Engineer: The target is the sulfur relay protein TusB/DsrH from Pseudoteredinibacter isoporae, possibly just one domain of it. The binder is a nanobody.

Target sequence: MSSLHILNTANSEPWQSCQTLCQAGDAIVFYADGVALTLQEERLRDLIDKGVKCYALQDDCLARGLSPKPDLLELIDYDIWVSLSTQYKNSPNWS

Starting nanobody: DVQLVESGGGLVQPGGSLRLSCAASESISSIPNMAWYRQGPGEQRELVAVIYSSGNTYYADSVKGRFTISRDNAKNMVYLLMSNLRPEDTAVYYCNRNRRSPWGQGTQVTVSS

A model of the two together, with the target as the first chain:
């Protein structure tokens, strides 16, 4: 059963742990300060290659002046995030 | 890794339509994002459209309202329906999932009278 991983910080240790534990079919939501991780395009491409879906809260990106590449992740709002949460077994937080 | 083969290009007059196809060597149902790119003469490759596993899409401003990206997971196909074509749409079109090398051969679209 797949997991929806939640990242709200740009700290390297939680980010590295999340990348290691993500499996094909998992997803990641970046929000708050975690949206800064969307700048790591090569890491996002590696996750896509593993079959991991990447999402970021649009408002959090806008608040920080970030424009993530549309072919590396999907921008979402909190309504979509709630919907995603119903599709996964659990939602571990990485902080 | 997944191999992607583009087809369906051709010569068309302005205002015409074409449907491009992207055939995948493996199942695409688990691939989060599929995209079309294009490269015109002397230009850099640019993003044209994205389809996400959610079914949501993104389009470059230059093609909004004229192009439609879709995917058929059962057939392992991604499509780009292009309508109301203009001379500036002339390019080699490529299918890719995240700008990963190697790129396919692409399919040439030429819009000319």
């Amino acid at each position: 059963m797949s997991s929806l991983h939640i990242l709200n910080t740009a700290n390297s240790e939680p980010w590295q742990s999340c990348q290691t534990l993500c499996q094909a079919g998992d997803a990641i939501v970046f929000y708050a300060d975690g949206v800064a991780l969307t700048l790591q395009e090569e890491r996002l491409r590696d996750l896509i290659d593993k079959g991991v879906k990447c999402y970021a809260l649009q408002d959090d990106c806008l608040a920080r002046g970030l424009s993530p590449k549309p072919d590396l992740l999907e921008l979402i709002d909190y309504d979509i995030w709630v919907s995603l949460s119903t599709q996964y077994k659990n939602s571990p937080n990485w902080s | 890794d997944v191999q992607l083969v583009e087809s369906g290009g051709g010569l068309v007059q302005p205002g015409g339509s074409l449907r491009l196809s992207c055939a995948a060597s493996e199942s695409i149902s688990s691939i989060p994002n599929m995209a079309w790119y294009r490269q015109g003469p002397g230009e850099q490759r640019e993003l044209v459209a994205v389809i996400y596993s959610s079914g949501n899409t993104y389009y470059a401003d230059s093609v909004k309202g004229r192009f439609t990206i879709s995917r058929d997971n059962a057939k392992n196909m991604v499509y780009l329906l292009m309508s109301n074509l203009r001379p500036e749409d002339t390019a080699v079109y490529y299918c890719n999932r995240n700008r990963r090398s190697p790129w396919g051969q692409g399919t040439q679209v030429t819009v000319s009278s």

Where is the site?

Analyst: It spans a target helix bearing E42, R45, D46, I48 and D49, strand residues K53 and E74, and a loop holding P70 and D71. Numbering is sequential along each chain, with no antibody scheme. Every structure and outcome here is computed, with nothing measured in a lab.

Engineer: The binder's P32, in CDR1, rests against target I48, G51 and K53, while S101 in CDR3 has no steady contact. True or false: P32→G with S101→G weakens binding.

Analyst: False, predicted binding strengthens, and this candidate becomes the parent sequence. G32 only grazes target K53, G101 stays uninvolved, and binder N33 loses a hydrogen bond. The contacts don't explain the gain, though added flexibility might.

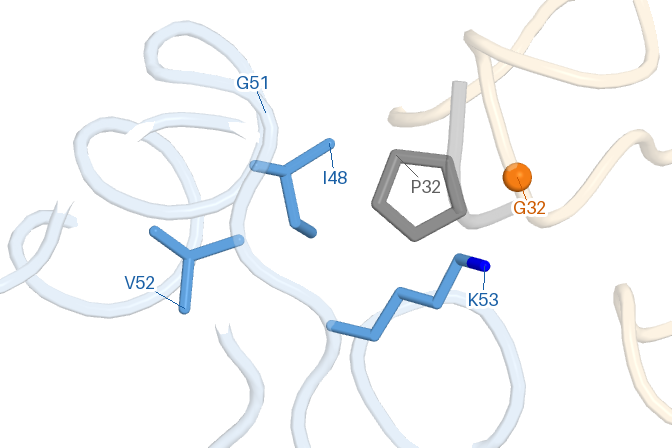
P32→G near target I48, G51 and K53, with the old side chain gray, the new residue orange and target residues blue. In every panel, a dashed line is a polar contact in that particular model; the text goes by what most predictions agree on, which may be fewer bonds.

Engineer: In CDR2, Y52 hydrogen-bonds to the target's P70 backbone and lies against P70 and E74. In CDR3, R97 forms a salt bridge with target D49. True or false: Y52→D with R97→N boosts affinity.

Analyst: False; predicted affinity falls sharply, and no reliable pose emerges. Losing a ring and a positive charge beside acidic residues could both hurt.

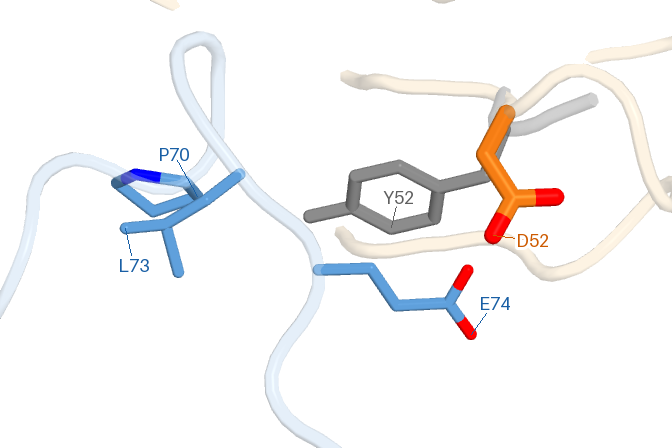
Y52→D overlaid near target P70, L73 and E74.

Engineer: CDR3's N98 touches target I48 and hydrogen-bonds to D49, with a backbone bond to R45. Rank N98→H against the parent sequence.

Analyst: The parent is predicted to bind far more strongly, and the candidate cannot be placed with confidence. The larger ring may not fit the loops as they stand.

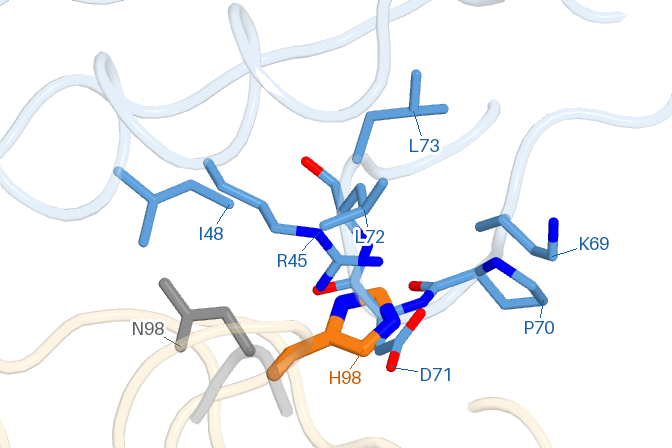
N98→H overlaid near target R45, I48 and D71.

Engineer: CDR2's Y58 sits on target P70. CDR3's R100 lies along target R45 and forms salt bridges with E42, D46 and D49. Following Y58→F and R100→K, how does binding compare?

Analyst: It is predicted to be comparable, so the parent stays. F58 still covers P70, suggesting the hydroxyl is dispensable. K100 keeps only the R45 contact, so the lost salt bridges cost surprisingly little, perhaps because the positive charge remains.

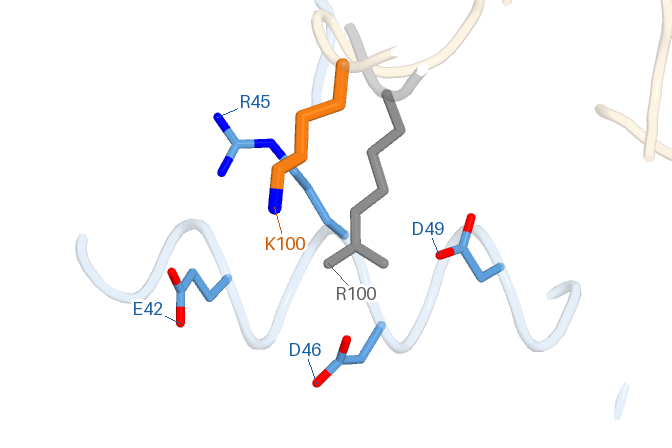
R100→K beside target E42, R45, D46 and D49.

Engineer: CDR1's I31 has no steady contact, and CDR2's N56 hydrogen-bonds to target E74. Would I31→F with N56→R disrupt binding?

Analyst: No, they enhance predicted binding, and both carry forward. R56 forms a salt bridge with E74 and reaches target I80, although binder S54 loses its E74 bond and Y52 its packing on P70. F31 makes no steady contact here. Arginine's charge and reach are a plausible cause, but the substitutions come together.

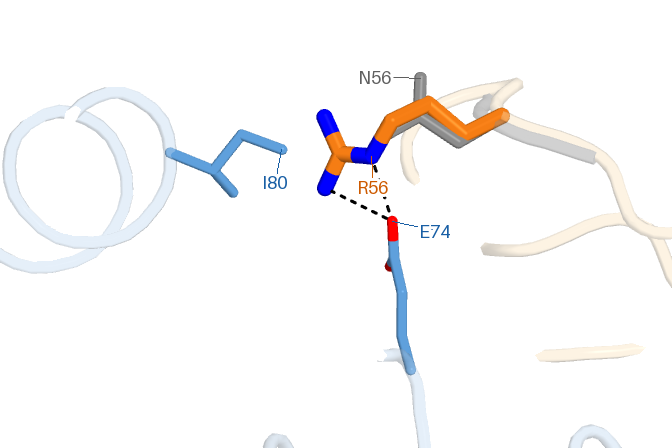
N56→R beside target E74 and I80.

Engineer: R100 has its salt bridges, plus a hydrogen bond to the target's E42 backbone. Is R100→Y an upgrade?

Analyst: No, a large predicted downgrade. The binder shifts, and Y100 lands by target K53 and C54. A neutral ring probably cannot hold CDR3 at the acidic helix.

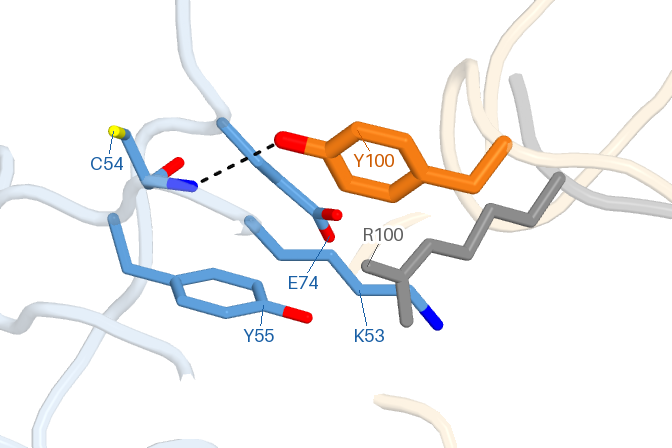
R100→Y in overlaid poses near target K53, C54 and Y55.

Engineer: R56 pairs with target E74 and leans on both it and I80. True or false: R56→K weakens binding.

Analyst: True, the model has it weaker. K56 keeps the salt bridge and bonds to the target's L75 backbone, but the packing is gone. Charge alone seems insufficient; arginine's broad, flat tip may matter too.

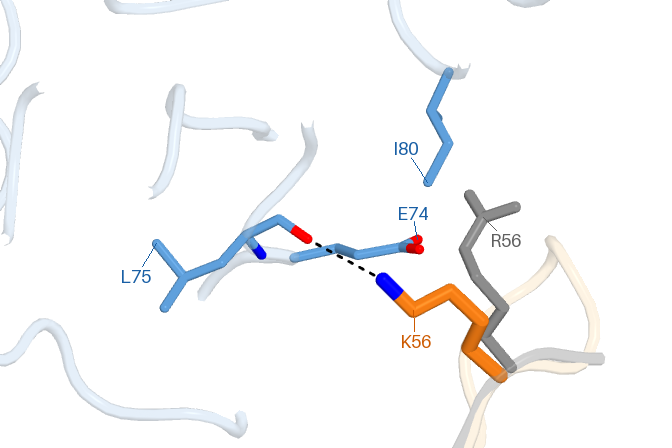
R56→K beside target E74, L75 and I80.

Engineer: Y52 still bonds to the target's P70 backbone and rests on E74. True or false: Y52→D alone boosts affinity.

Analyst: False; expected affinity drops steeply, with no dependable pose. This substitution is damaging by itself, probably because it removes the ring and puts a negative charge near E74.

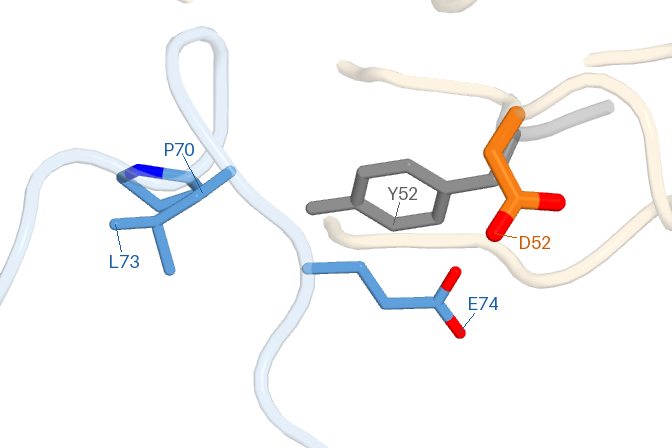
Y52→D superimposed beside target P70, L73 and E74.

Engineer: CDR3's R99 forms a salt bridge with target D71 but sits near the positive R45. Rank R99→D against the parent sequence.

Analyst: The candidate appears stronger in the prediction and becomes the parent. That is unexpected, since D99 now has the negative D71 nearby. However, binder N98 settles against R45, and neither position 99 nor R100 shows charge repulsion with R45 any longer. Easing that crowding may outweigh the lost bridge.

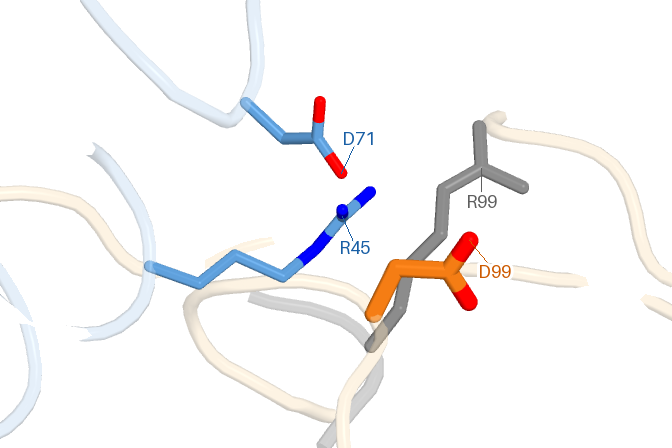
R99→D with target R45 and D71.

Engineer: CDR2's S53 hydrogen-bonds to target K53, and R56 engages E74 and I80. Following S53→R and R56→N, how does binding compare?

Analyst: It is predicted to be much worse. R53 presses a positive charge against the target's lysine, while N56 offers only a hydrogen bond to E74. Either could contribute.

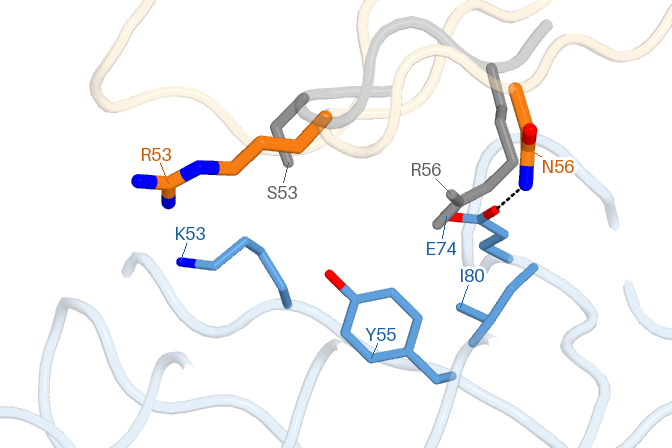
S53→R and R56→N near target K53, E74 and I80.

Engineer: D99 lies near target D71, and R100 bridges the helix's acids. Would D99→R with R100→H disrupt binding?

Analyst: Yes, severely, by the prediction. R99 regains its D71 bridge, but H100 keeps only the R45 contact. Histidine is short and mostly neutral, so it probably suits that acidic patch poorly, and the earlier gain at 99 is undone too.

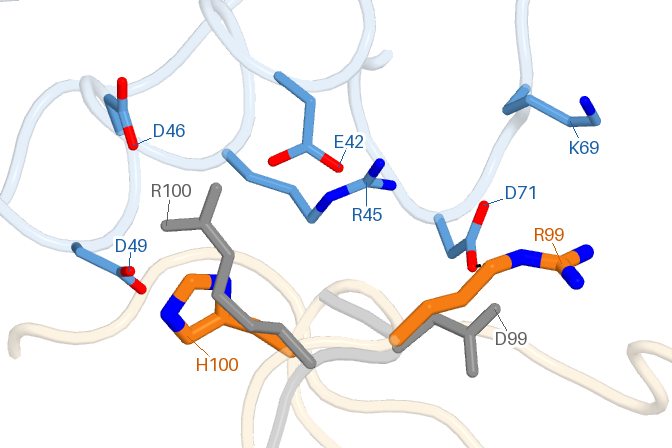
D99→R and R100→H near target E42, D46, D49 and D71.

Engineer: R56 pairs with target E74, and R100 with E42, D46 and D49. Is R56→W with R100→Q an upgrade?

Analyst: No, a major computed downgrade, without a trustworthy pose. Removing positive charge from both acidic patches is the likely cause.

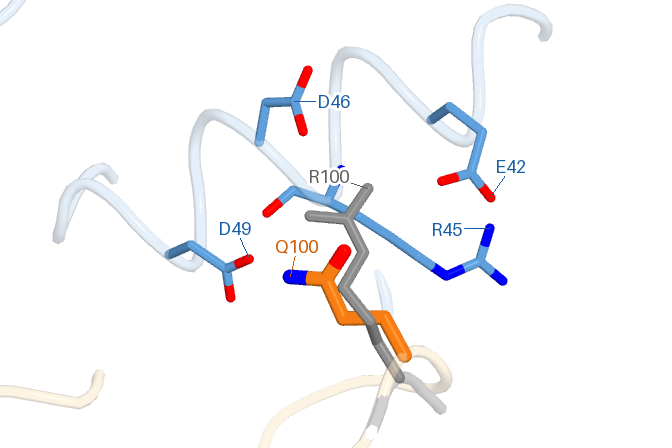
R100→Q overlaid near target E42, R45, D46 and D49.

Engineer: Y52 now bonds to the backbone of target P70 and L73, and shares E74 with R56. True or false: Y52→K with R56→H weakens binding.

Analyst: True, it is predicted to be far weaker. K52 keeps tyrosine's contacts, but H56 trades the salt bridge and packing for a hydrogen bond to E74. That loss may matter, though the lysine isn't cleared.

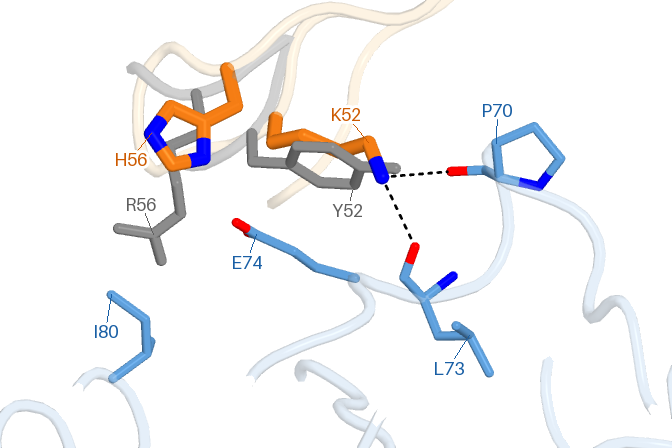
Y52→K and R56→H near target P70, L73, E74 and I80.

Engineer: Y52 has those same partners, while R97 touches target I48 and pairs with D49. True or false: Y52→R with R97→E boosts affinity.

Analyst: False; modelled affinity goes far down. R52 preserves the contacts, but E97 disengages and neighboring N98 loses its hold on target R45 and D49. Repulsion from D49 may loosen CDR3.

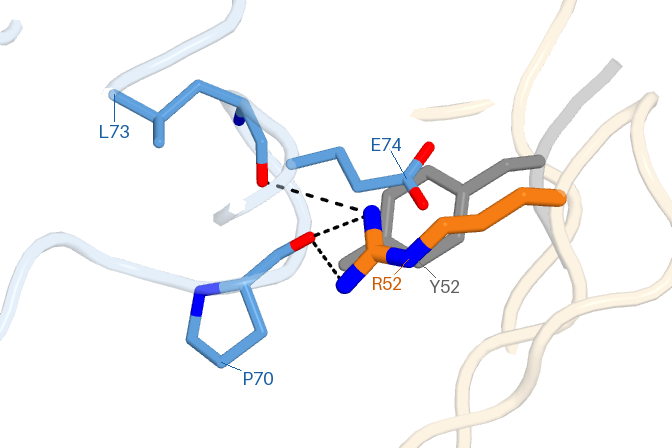
Y52→R beside target P70, L73 and E74.

Engineer: Y58 rests on target P70. Rank Y58→K against the parent sequence.

Analyst: The parent is expected to bind much more strongly. K58 finds no steady partner, the pose moves, and other CDR2 contacts are lost. Since phenylalanine is tolerated, a ring against the proline seems to be what counts.

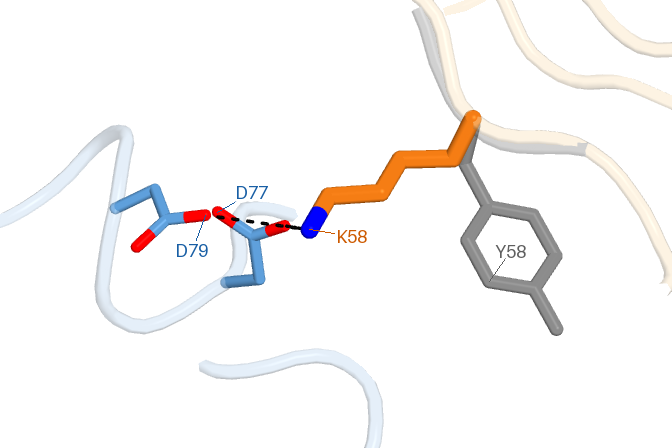
Y58→K in overlaid poses near target D77 and D79.

Engineer: G32 just brushes target K53, and N98 contacts R45, I48 and D49. Following G32→W and N98→H, how does binding compare?

Analyst: It is predicted to be better, and both enter the parent sequence. H98 keeps asparagine's bonds and adds packing against D49, while W32 has no steady target contact. N98→H fares badly alone in an earlier parent, so its effect apparently depends on context, whether W32 or the intervening substitutions.

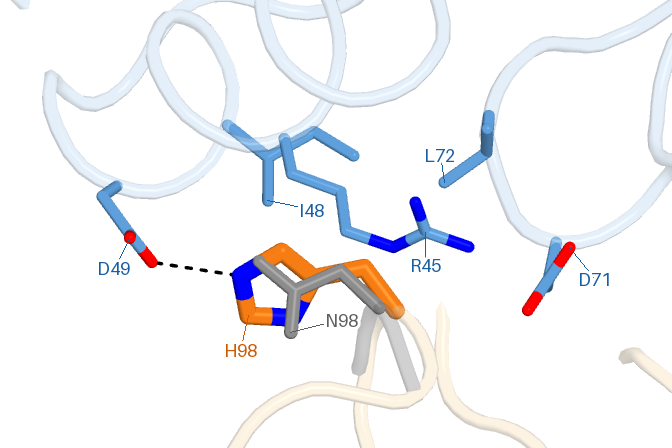
N98→H beside target R45, I48 and D49.

Engineer: S53 hydrogen-bonds to target K53, and R97 pairs with D49. Would S53→K with R97→Y disrupt binding?

Analyst: Yes, predicted binding suffers. The new lysine merely touches the target's K53, Y97 rests on I48 with no salt bridge, and H98 loses packing against R45 and D49. Nonpolar contact seems a poor replacement for these polar links.

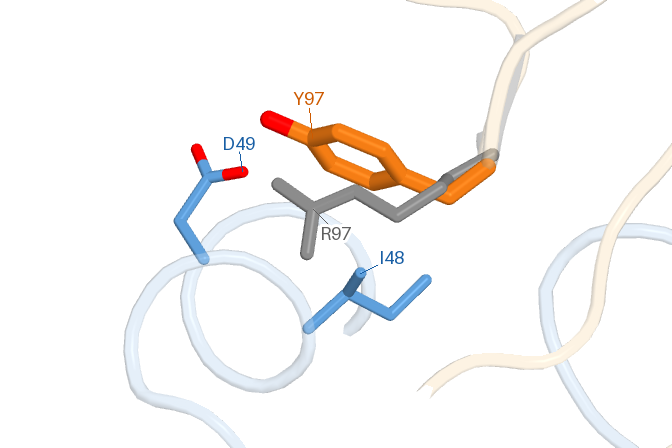
R97→Y beside target I48 and D49.

Engineer: F31 now nestles against target G25, G51 and K53, with a backbone bond to K53. R97 still pairs with D49. Is F31→K with R97→D an upgrade?

Analyst: No, a predicted downgrade. K31 has no lasting contact, and D97 only skims target I48 and D71. Both new charges match those of the old residues' partners, so either may be repelled.

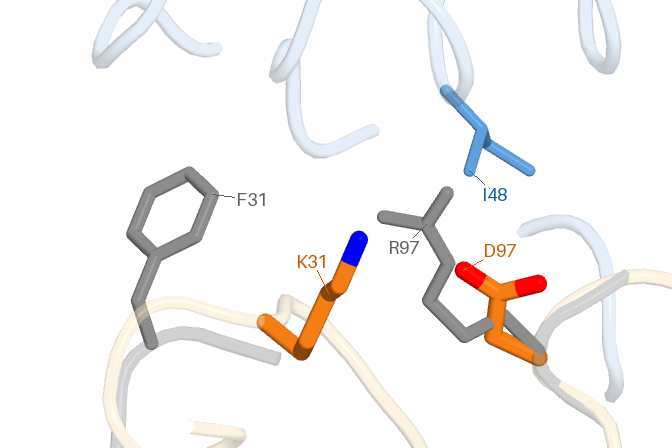
F31→K and R97→D in overlaid poses near target I48.

Engineer: F31 has those same contacts, and H98 packs against and bonds to target R45 and D49 while touching I48. True or false: F31→T with H98→L weakens binding.

Analyst: True, the prediction is much weaker. T31 hardly reaches target K53, and L98 retains only I48. Threonine is probably too small, and leucine's side chain cannot hydrogen-bond to D49.

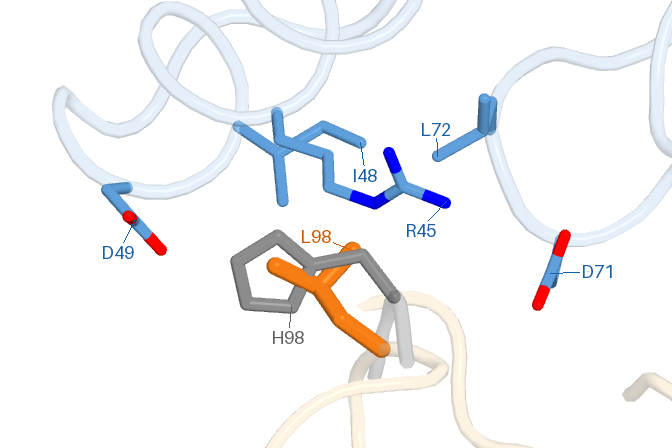
H98→L beside target R45, I48 and D49.

Engineer: Which design comes out best?

Analyst: The one carrying I31→F, P32→W, N56→R, N98→H, R99→D and S101→G. It is predicted to bind far better than the start, with a confidently modelled interface.

Final sequence: DVQLVESGGGLVQPGGSLRLSCAASESISSFWNMAWYRQGPGEQRELVAVIYSSGRTYYADSVKGRFTISRDNAKNMVYLLMSNLRPEDTAVYYCNRHDRGPWGQGTQVTVSS

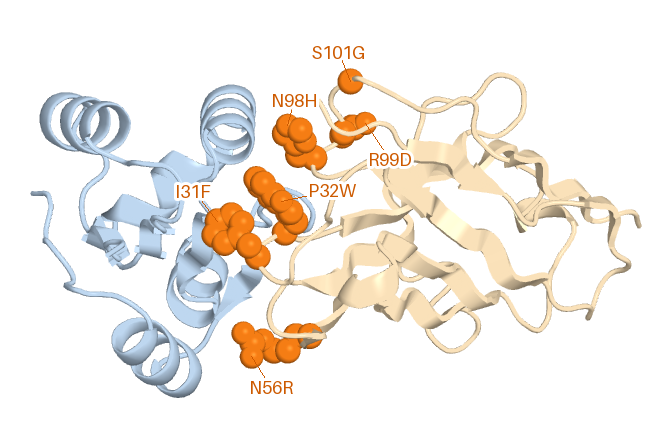
The final complex, with the target pale blue, the binder pale orange and side chains that differ from the start as orange spheres.

Engineer: What does this target want from a binder?

Analyst: The predictions favor positive charge facing its acids: arginine at binder 97 for D49, arginine or possibly lysine at 100 for E42, D46 and D49, and arginine over lysine at 56 for E74 and I80. They favor rings at 58 over P70, at 52 beside E74, and probably at 31 against G25, G51 and K53. Position 98 suits a hydrogen-bonding side chain, with histidine depending on context, and 53 a small polar one. Framework Y37 and L47, with CDR2's V50, cover the target's P70 and D71 loop, though they go untested.

The predictions argue against aspartate at 52 and lysine at 58 and, mostly from paired substitutions, against acids at 97, long positive side chains at 53 and neutral residues at 100. Positive charge doesn't help everywhere: at 99, near target R45, they prefer aspartate even at the cost of a salt bridge.